Side-chain swaps in a minibinder against a clostridial UspA domain

The site on this target, a UspA domain-containing protein from Clostridia, posed a mixed chemical problem. A binder had to cover hydrophobic side chains, satisfy the backbone groups along a strand edge and accommodate the acidic and basic residues nearby. All structures and binding outcomes described here were computed, not measured.

Target sequence: MFKKILFPTSGSPVSEKIALTIVNLISDTKNAEITIVYVLQVTPFHRTVSYQLEDKGIDSSKLALEDIKDILEKATKVFRENNIPYTIRVELGEPVEMILKIAEETKSDLMVVGFHGHSTLSDYLFKGNITNELIDKTNCPILVVK

Starting binder sequence: HLTQKEKEEIFRELFTENLRLQISFRKYLDENEGDESEEHDKEVERRKKEYGKVSKLLVKASKESGLSHFIYKFN

Predicted structure:
């Protein structure tokens, strides 16, 4: 019985189906821990970073949590409606590297991903198939939802 | 000299700006799926450059503040 489930997701519509699959997996256990991982993807740059934001004004909004809730709503409503607690981790970095790191840190015994679950934005910013790289590189048991 | 609290606030502000750019760019790509015009290509490239600039500043702010992630628990 899986007890520590990692759910890396971009919040795409397929995330609802994946969340439902997780609910069905854990219906018999009281102690399953669900960690949703959202990676804010940054491109790796080796050049000195130039500072430009002061000239344009920095939005002082303190509601980054609300933006994340909206992005992940399709998945999180499934867990809420089934009275399943969950944790959201918002990571900064390269998606595959961060997901693998978090799987180890949380001692996840299952990672659940979509077969075509990467976002359109990932295709434009990061050239790679995140799900295929996770399958290839993780030592964690992995469930791929088609 | 920036205090640790000021470094953390700069990180939070840049993180929020980067997230908004990601959301906006994703929305643009979804709304313009299938567009192959030169104007679309130029807009995608403009958005990539803007996102890249803020991402570089965010990486620097992450290193200066020591912050790199957020954890939110529900229920």
């Amino acid at each position: 019985m899986f007890k520590k489930i990692l759910f890396p997701t971009s919040g795409s519509p397929v995330s609802e189906k994946i969340a439902l699959t997780i609910v069905n997996l854990i219906s018999d256990t009281k102690n399953a821990e669900i960690t949703i991982v959202y990676v804010l993807q940054v491109t790796p740059f080796h050049r000195t970073v130039s500072y430009q934001l002061e000239d344009k004004g920095i939005d002082s909004s303190k509601l980054a949590l609300e933006d994340i809730k909206d992005i992940l709503e399709k998945a999180t409503k499934v867990f809420r409606e089934n009275n399943i607690p969950y944790t959201i981790r918002v990571e900064l970095g390269e998606p595959v590297e961060m997901i693998l790191k978090i799987a180890e840190e949380t001692k996840s015994d299952l990672m659940v991903v979509g077969f075509h679950g990467h976002s359109t934005l990932s295709d434009y910013l990061f050239k790679g198939n995140i799900t295929n790289e996770l399958i290839d590189k993780t030592n964690c048991p992995i469930l791929v939802v088609k | 000299h920036l205090t640790q609290k000021e470094k953390e606030e700069i990180f939070r502000e840049l993180f929020t700006e980067n997230l908004r750019l990601q959301i906006s760019f994703r929305k643009y790509l979804d709304e313009n799926e299938g567009d192959e015009s030169e104007e679309h290509d130029k807009e995608v490239e403009r958005r990539k450059k803007e996102y890249g600039k803020v991402s570089k500043l965010l990486v620097k702010a992450s290193k200066e503040s020591g912050l790199s992630h957020f954890i939110y628990k529900f229920n």

The 75-residue binder met the target with two helices and a C-terminal strand, which paired with the target backbone at Y86, I88 and V90. Each trial made one swap in the binder and was compared with the best design so far.

1. Q22L was predicted to weaken binding. In the binder's first helix, Q22 had hydrogen-bonded to target Y38 while resting against target L40 and L121. Leucine kept the nonpolar contacts but could not form the hydrogen bond, which suggested that a polar tip was useful even in these hydrophobic surroundings. Glutamine was retained.

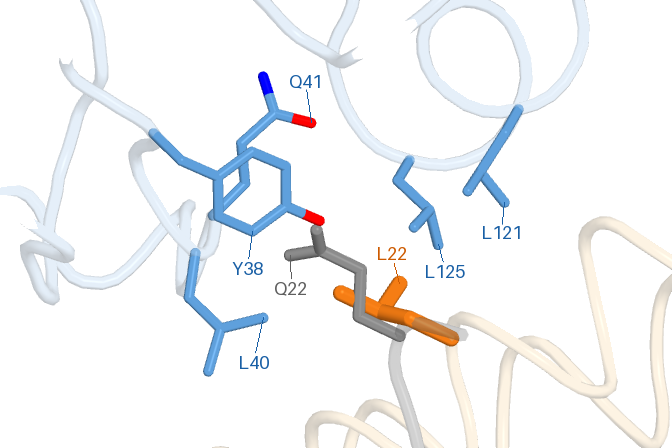
Q22L near target Y38, L40 and L121, with the old side chain in gray, the new one in orange and target residues in blue. The close-ups each come from a single predicted structure, whose polar contacts are dashed; the text counts only contacts that most of the models share.

2. L58F gave poorer predicted binding than the best design so far. This position in the second helix lay against target L92 with either side chain. The larger ring found no new partner and may have fitted the space less well, although the contacts did not establish a cause. The swap was dropped.

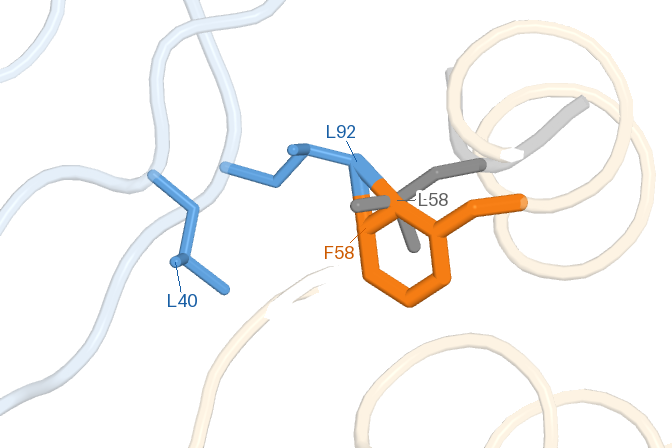
L58F beside target L40 and L92.

3. Where R26K was made, modelled affinity was roughly preserved. Arginine in the first helix had hydrogen-bonded to the backbone of target S10, whereas lysine leaned on target L121. The binder shifted, and its Q22 exchanged the hydrogen bond to target Y38 for one to the backbone of target Q41. These changes apparently balanced, and arginine stayed.

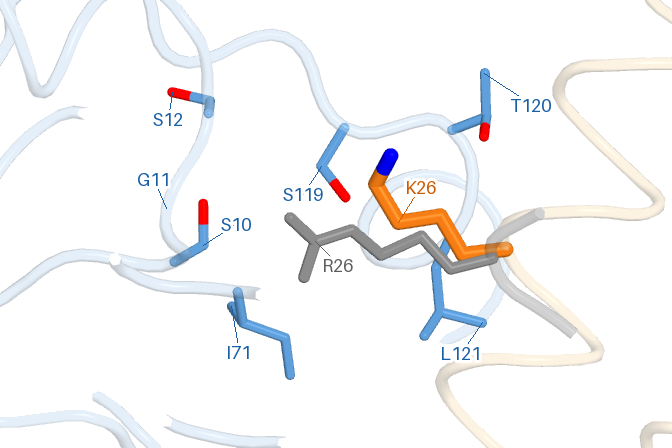
R26K with target S10, S119, T120 and L121.

4. Carrying Q22K, the binder was expected to bind far more weakly than the best design so far. Glutamine's contacts with target Y38, L40 and L121 gave way to a complex that could not be placed reliably. Lysine's compact charged tip may have been poorly accommodated between the target leucines. The swap was rejected.

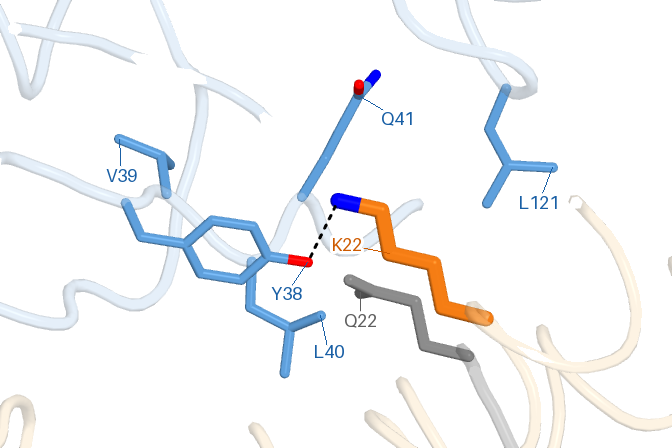
Q22K among target Y38, L40, Q41 and L121.

5. The outcome of F74L was a large loss in predicted engagement of the target. Near the end of the binder's strand, F74 had touched target K69, Y86 and I88 and shared a backbone hydrogen bond with Y86. The variant had no dependable binding geometry and was discarded. Since leucine offered the same backbone groups, the broad ring probably helped to hold the strand in place.

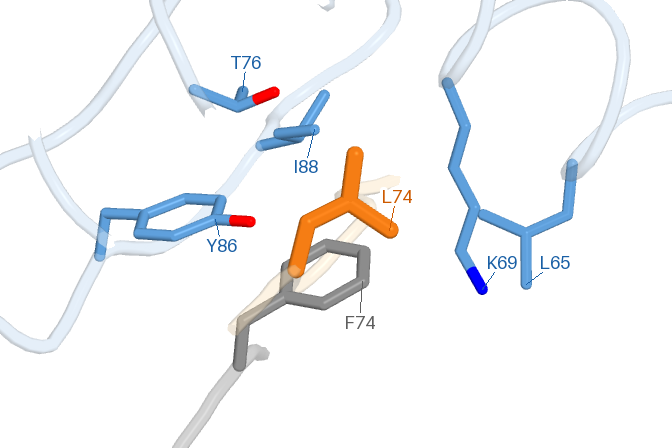
F74L, overlaid on the earlier design's pose, with target K69, Y86 and I88.

6. H69K was predicted to make little difference to binding. At the start of the binder's strand, both histidine and lysine lay against target E91. Lysine formed no salt bridge there and brought its positive charge close to target R89, so the added charge seemed to offer no net benefit. The swap was not adopted.

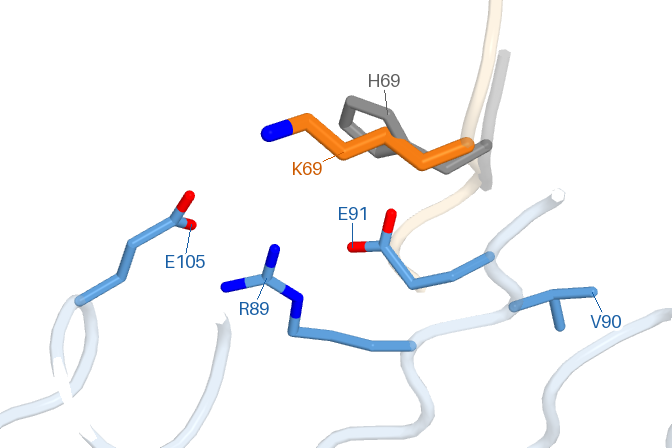
H69K near target R89, E91 and E105.

7. F11K fell far below the best design so far in computed binding. In the first helix, F11 had rested on target L92, and with lysine the binder's placement became uncertain. A charge at this hydrophobic spot may have disturbed the interface, the binder's own fold or both. Phenylalanine was kept.

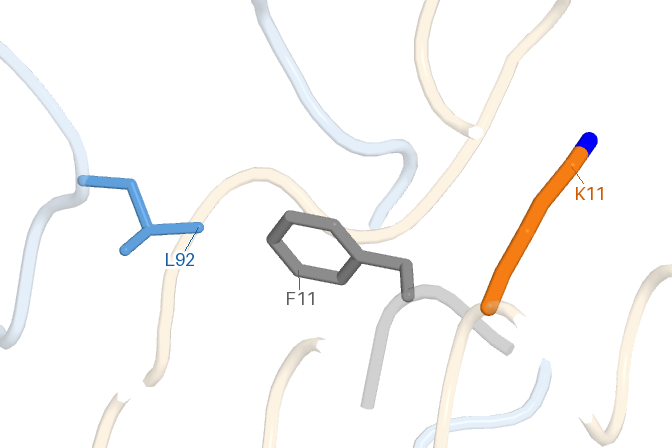
F11K beside target L92.

8. Where Y72S was made, predicted affinity slipped. From the middle of the binder's strand, Y72 had covered target L65, I88 and V90 while its backbone hydrogen-bonded to I88. The serine variant gave no trustworthy arrangement and was set aside. Its small polar side chain presumably left that hydrophobic patch uncovered.

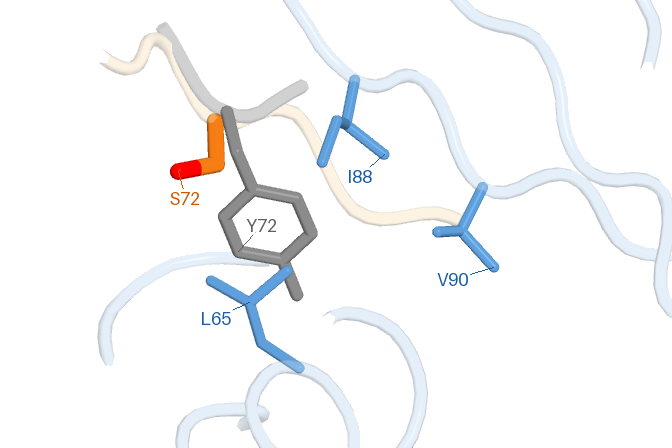
Y72S with target L65, I88 and V90.

9. Carrying Y72I, the binder was predicted to be much weaker than the best design so far. No reliable complex emerged to show whether isoleucine could reach tyrosine's partners, target L65, I88 and V90. Isoleucine is hydrophobic and suits strands, so the result suggested a need for the reach or flat shape of the ring. Tyrosine remained.

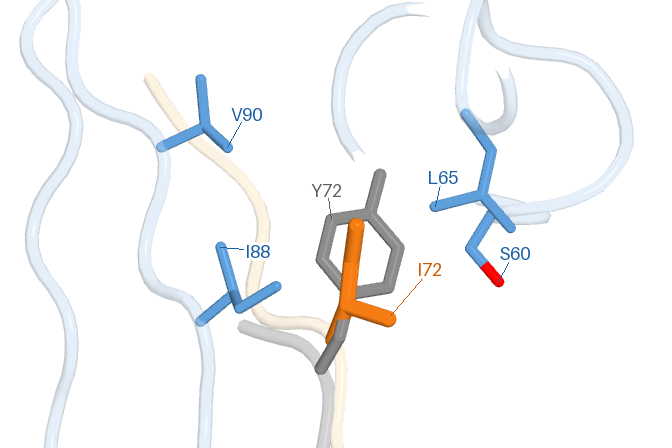
Y72I near target S60, L65, I88 and V90.

10. The outcome of H69R was an improvement in predicted engagement. Histidine had simply rested against target E91, whereas arginine kept that contact and formed salt bridges with target E91 and E105. It also approached the like charges of target R89 and K101. Its long side chain and broad guanidinium group probably reached the acids in a way that lysine had not, outweighing the repulsion. H69R was carried forward.

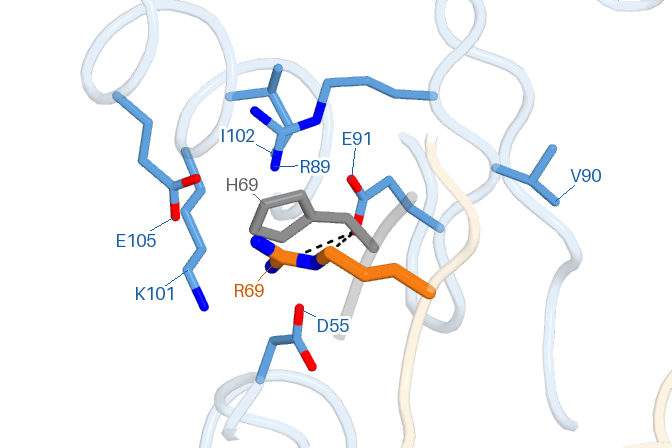
H69R among target R89, E91, K101 and E105.

11. L67K was predicted to weaken binding. Neither side chain at this binder loop position made a lasting contact with the target. Binder R69 lost its salt bridge to target E105, which hinted at an indirect effect, but the local contacts offered no explanation. Leucine was retained.

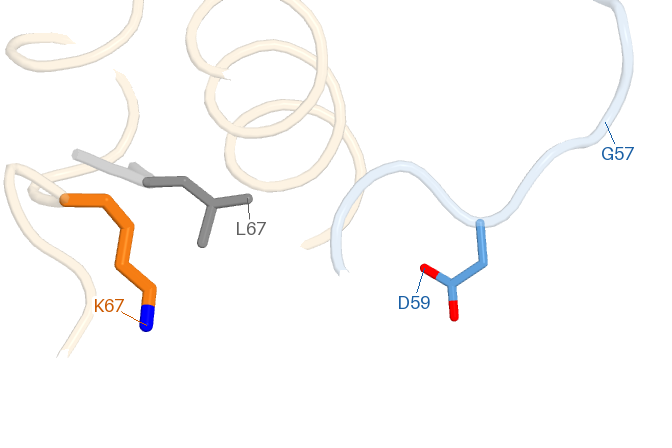
L67K near target G57 and D59.

12. N18L far surpassed the best design so far in computed binding. Both side chains reached from the first helix to target L40, but leucine replaced a polar amide with a matching hydrocarbon surface. Elsewhere, binder T16 and L29 gained contacts with target L63 and L125, respectively, and binder Q22 added a hydrogen bond to the backbone of target Q41, while binder V44 left target Y124. Easier burial and leucine's greater helix propensity were plausible reasons for the gain. N18L was carried forward alongside H69R.

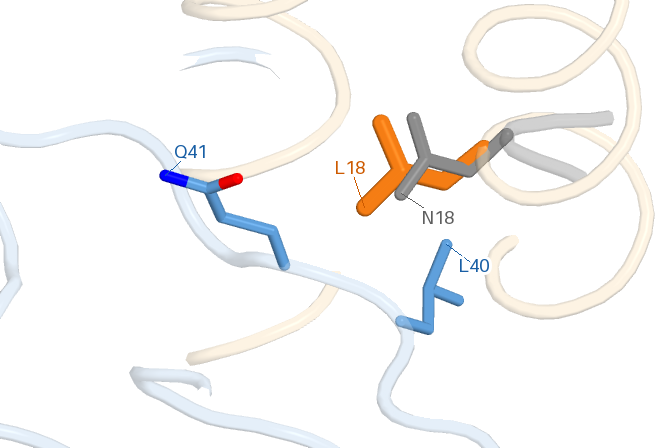
N18L beside target L40 and Q41.

13. Where R26V was made, modelled affinity declined. In this background, R26 had hydrogen-bonded to the backbone and side chain of target S10 and lain along target L121 and Y124. Valine reached only L121, and binder L29 and K48 lost touch with target L125. The short, branched side chain probably covered too little surface and suited the helix less well. It was not kept.

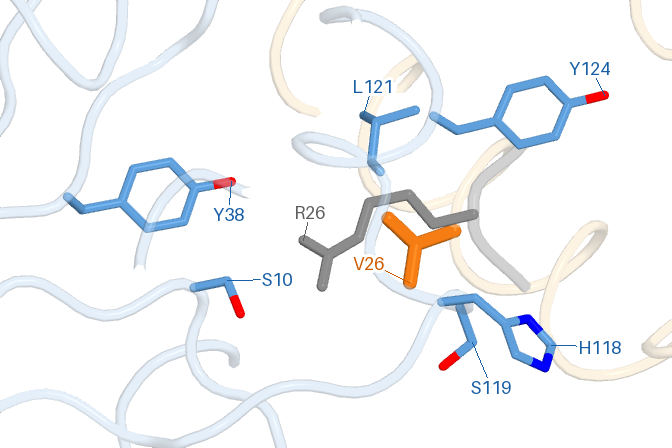
R26V with target S10, L121 and Y124.

14. Carrying F11I, the binder was expected to bind far more weakly than the best design so far. F11 had only grazed target L92 here, and isoleucine made no persistent target contact, a difference that seemed too small to explain the loss. Binder T16, Q22 and R26 also lost contacts farther along the helix. Together with F11K, this suggested that the ring helped to position the helix. Phenylalanine stayed.

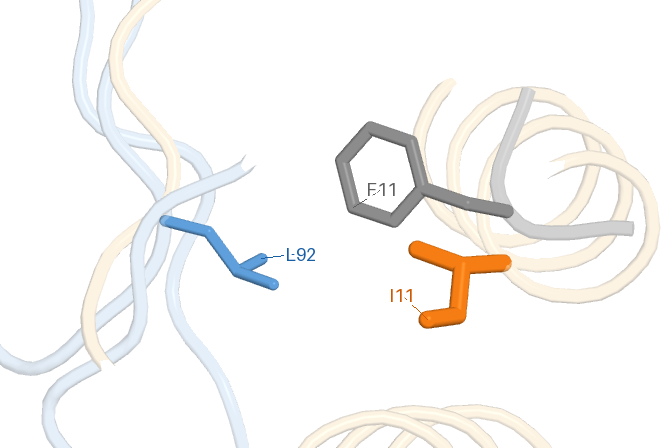
F11I next to target L92.

15. The outcome of F74L, now tested alongside N18L/H69R, was again a large predicted loss. Leucine preserved both the backbone hydrogen bond and the side-chain contact with target Y86, but no longer reached target I88. Strand pairing thus appeared insufficient without the ring's wider coverage, and the swap was again rejected.

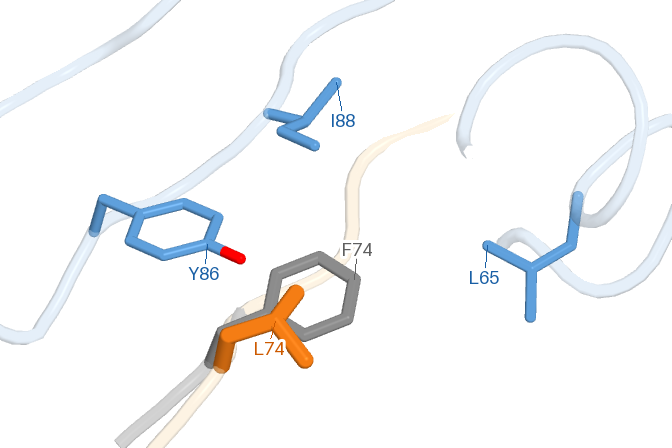
F74L with target L65, Y86 and I88.

16. Q22R was predicted to leave binding about the same. Like glutamine, arginine hydrogen-bonded to target Y38 and touched target L40 and L121, although the bond to the backbone of target Q41 was lost. A flat hydrogen-bonding tip may explain why it was tolerated where leucine and lysine were not, but those had been tested in the starting design. Glutamine was kept.

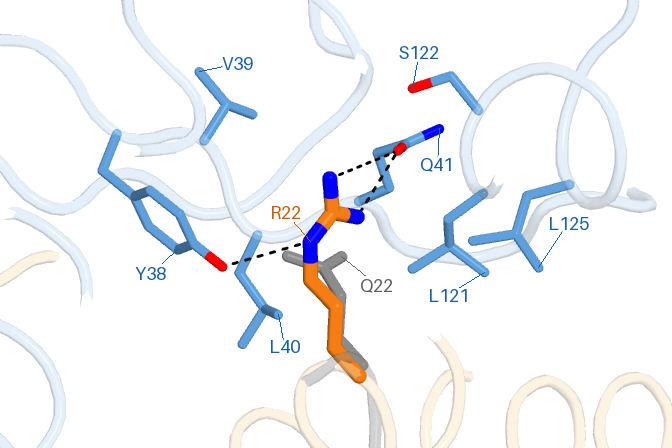
Q22R among target Y38, L40, Q41 and L121.

17. R26K, repeated in the newer background, roughly matched the best design so far in computed binding. Lysine gave up arginine's hydrogen bonds to target S10, bonded instead to the backbone of target S119 and still lay along target L121 and Y124. The exact polar partner seemed unimportant, and the design was left unchanged.

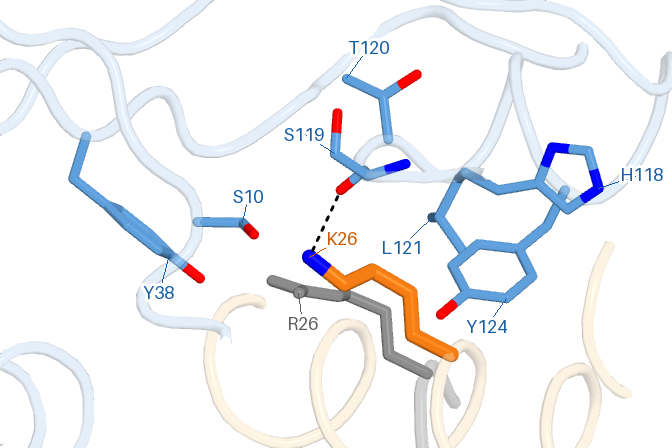
R26K near target S10, S119, L121 and Y124.

18. Where R26M was made, predicted affinity was largely preserved. Methionine lacked the charge and the hydrogen bonds to target S10, but kept contact with target L121 and Y124 and added target T120. Alongside the lysine and valine results, this suggested that length and flexibility mattered more here than charge. With no clear gain, arginine remained.

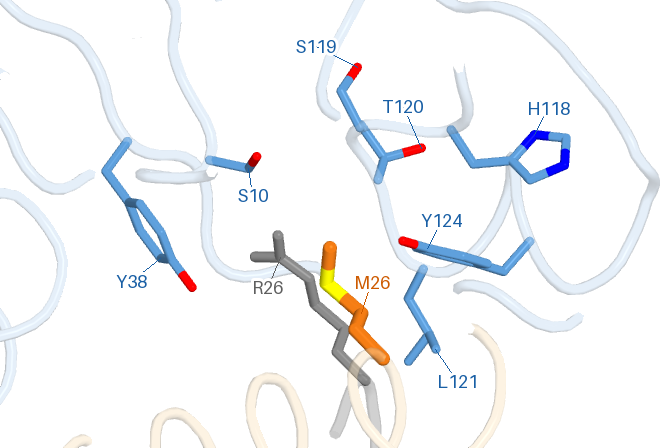
R26M with target S10, T120, L121 and Y124.

19. Carrying E13Y, the binder was predicted to be weaker than the best design so far. In the first helix, E13 had only brushed target L63, and tyrosine made similarly faint contacts with target Y51, Q52 and S60. Binder Q22 lost its bond to the backbone of target Q41, and binder L29 and K48 parted from target L125. The ring apparently found no pocket and may have displaced the helix, though the cause was unclear. The swap was dropped.

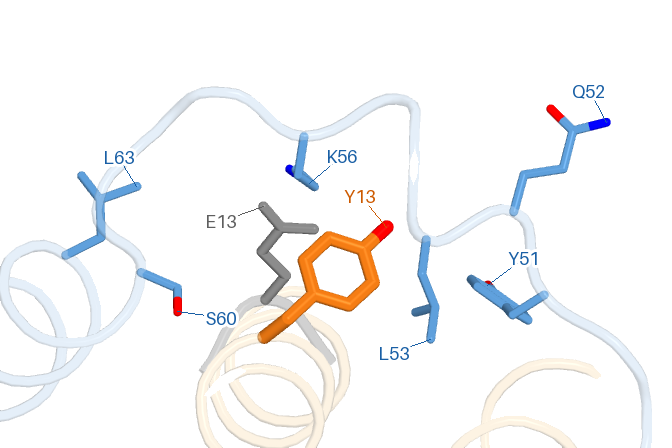
E13Y near target Y51, Q52, S60 and L63.

The best design overall carried N18L/H69R. It was predicted to bind far better than the starting design, and its interface was modelled with confidence.

Final binder sequence: HLTQKEKEEIFRELFTELLRLQISFRKYLDENEGDESEEHDKEVERRKKEYGKVSKLLVKASKESGLSRFIYKFN

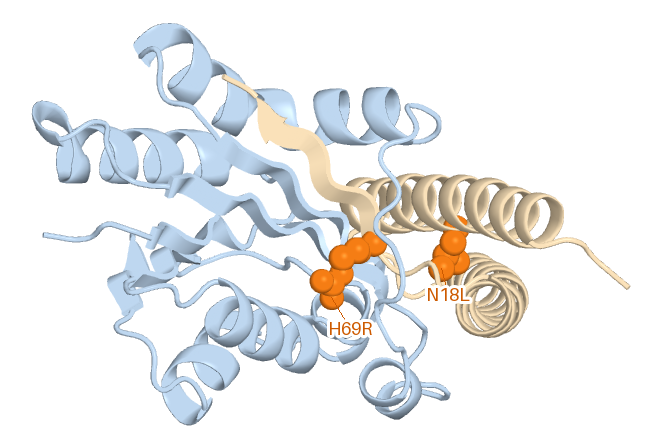
The whole final complex, with the target in pale blue, the binder in pale orange and the N18L/H69R side chains as orange spheres.

Along the target's strand edge, the predictions favored backbone pairing reinforced by aromatic side chains, with binder Y72 against target L65 and binder F74 against target Y86 and I88. Arginine was preferred at binder position 69, where it formed salt bridges with target D55 and E91 in the final model.

On the first helix, the predictions favored hydrophobic cover for target L40, supplied by binder L18 together with F15 and L19, neither of which was varied. Binder position 22 suited glutamine or arginine, each able to hydrogen-bond to target Y38. Binder position 26 suited a long, flexible side chain, charged or neutral, along target L121 and Y124. Binder F11 was worth preserving despite its slight contact with the target.

The changes to avoid in the binder, according to the predictions, were loss of the rings at positions 11, 72 and 74, leucine or lysine at 22, valine at 26 and lysine at 67. New rings at positions 13 and 58 were also disfavored, which suggested that aromatic bulk helped only where the surrounding surfaces could accommodate it.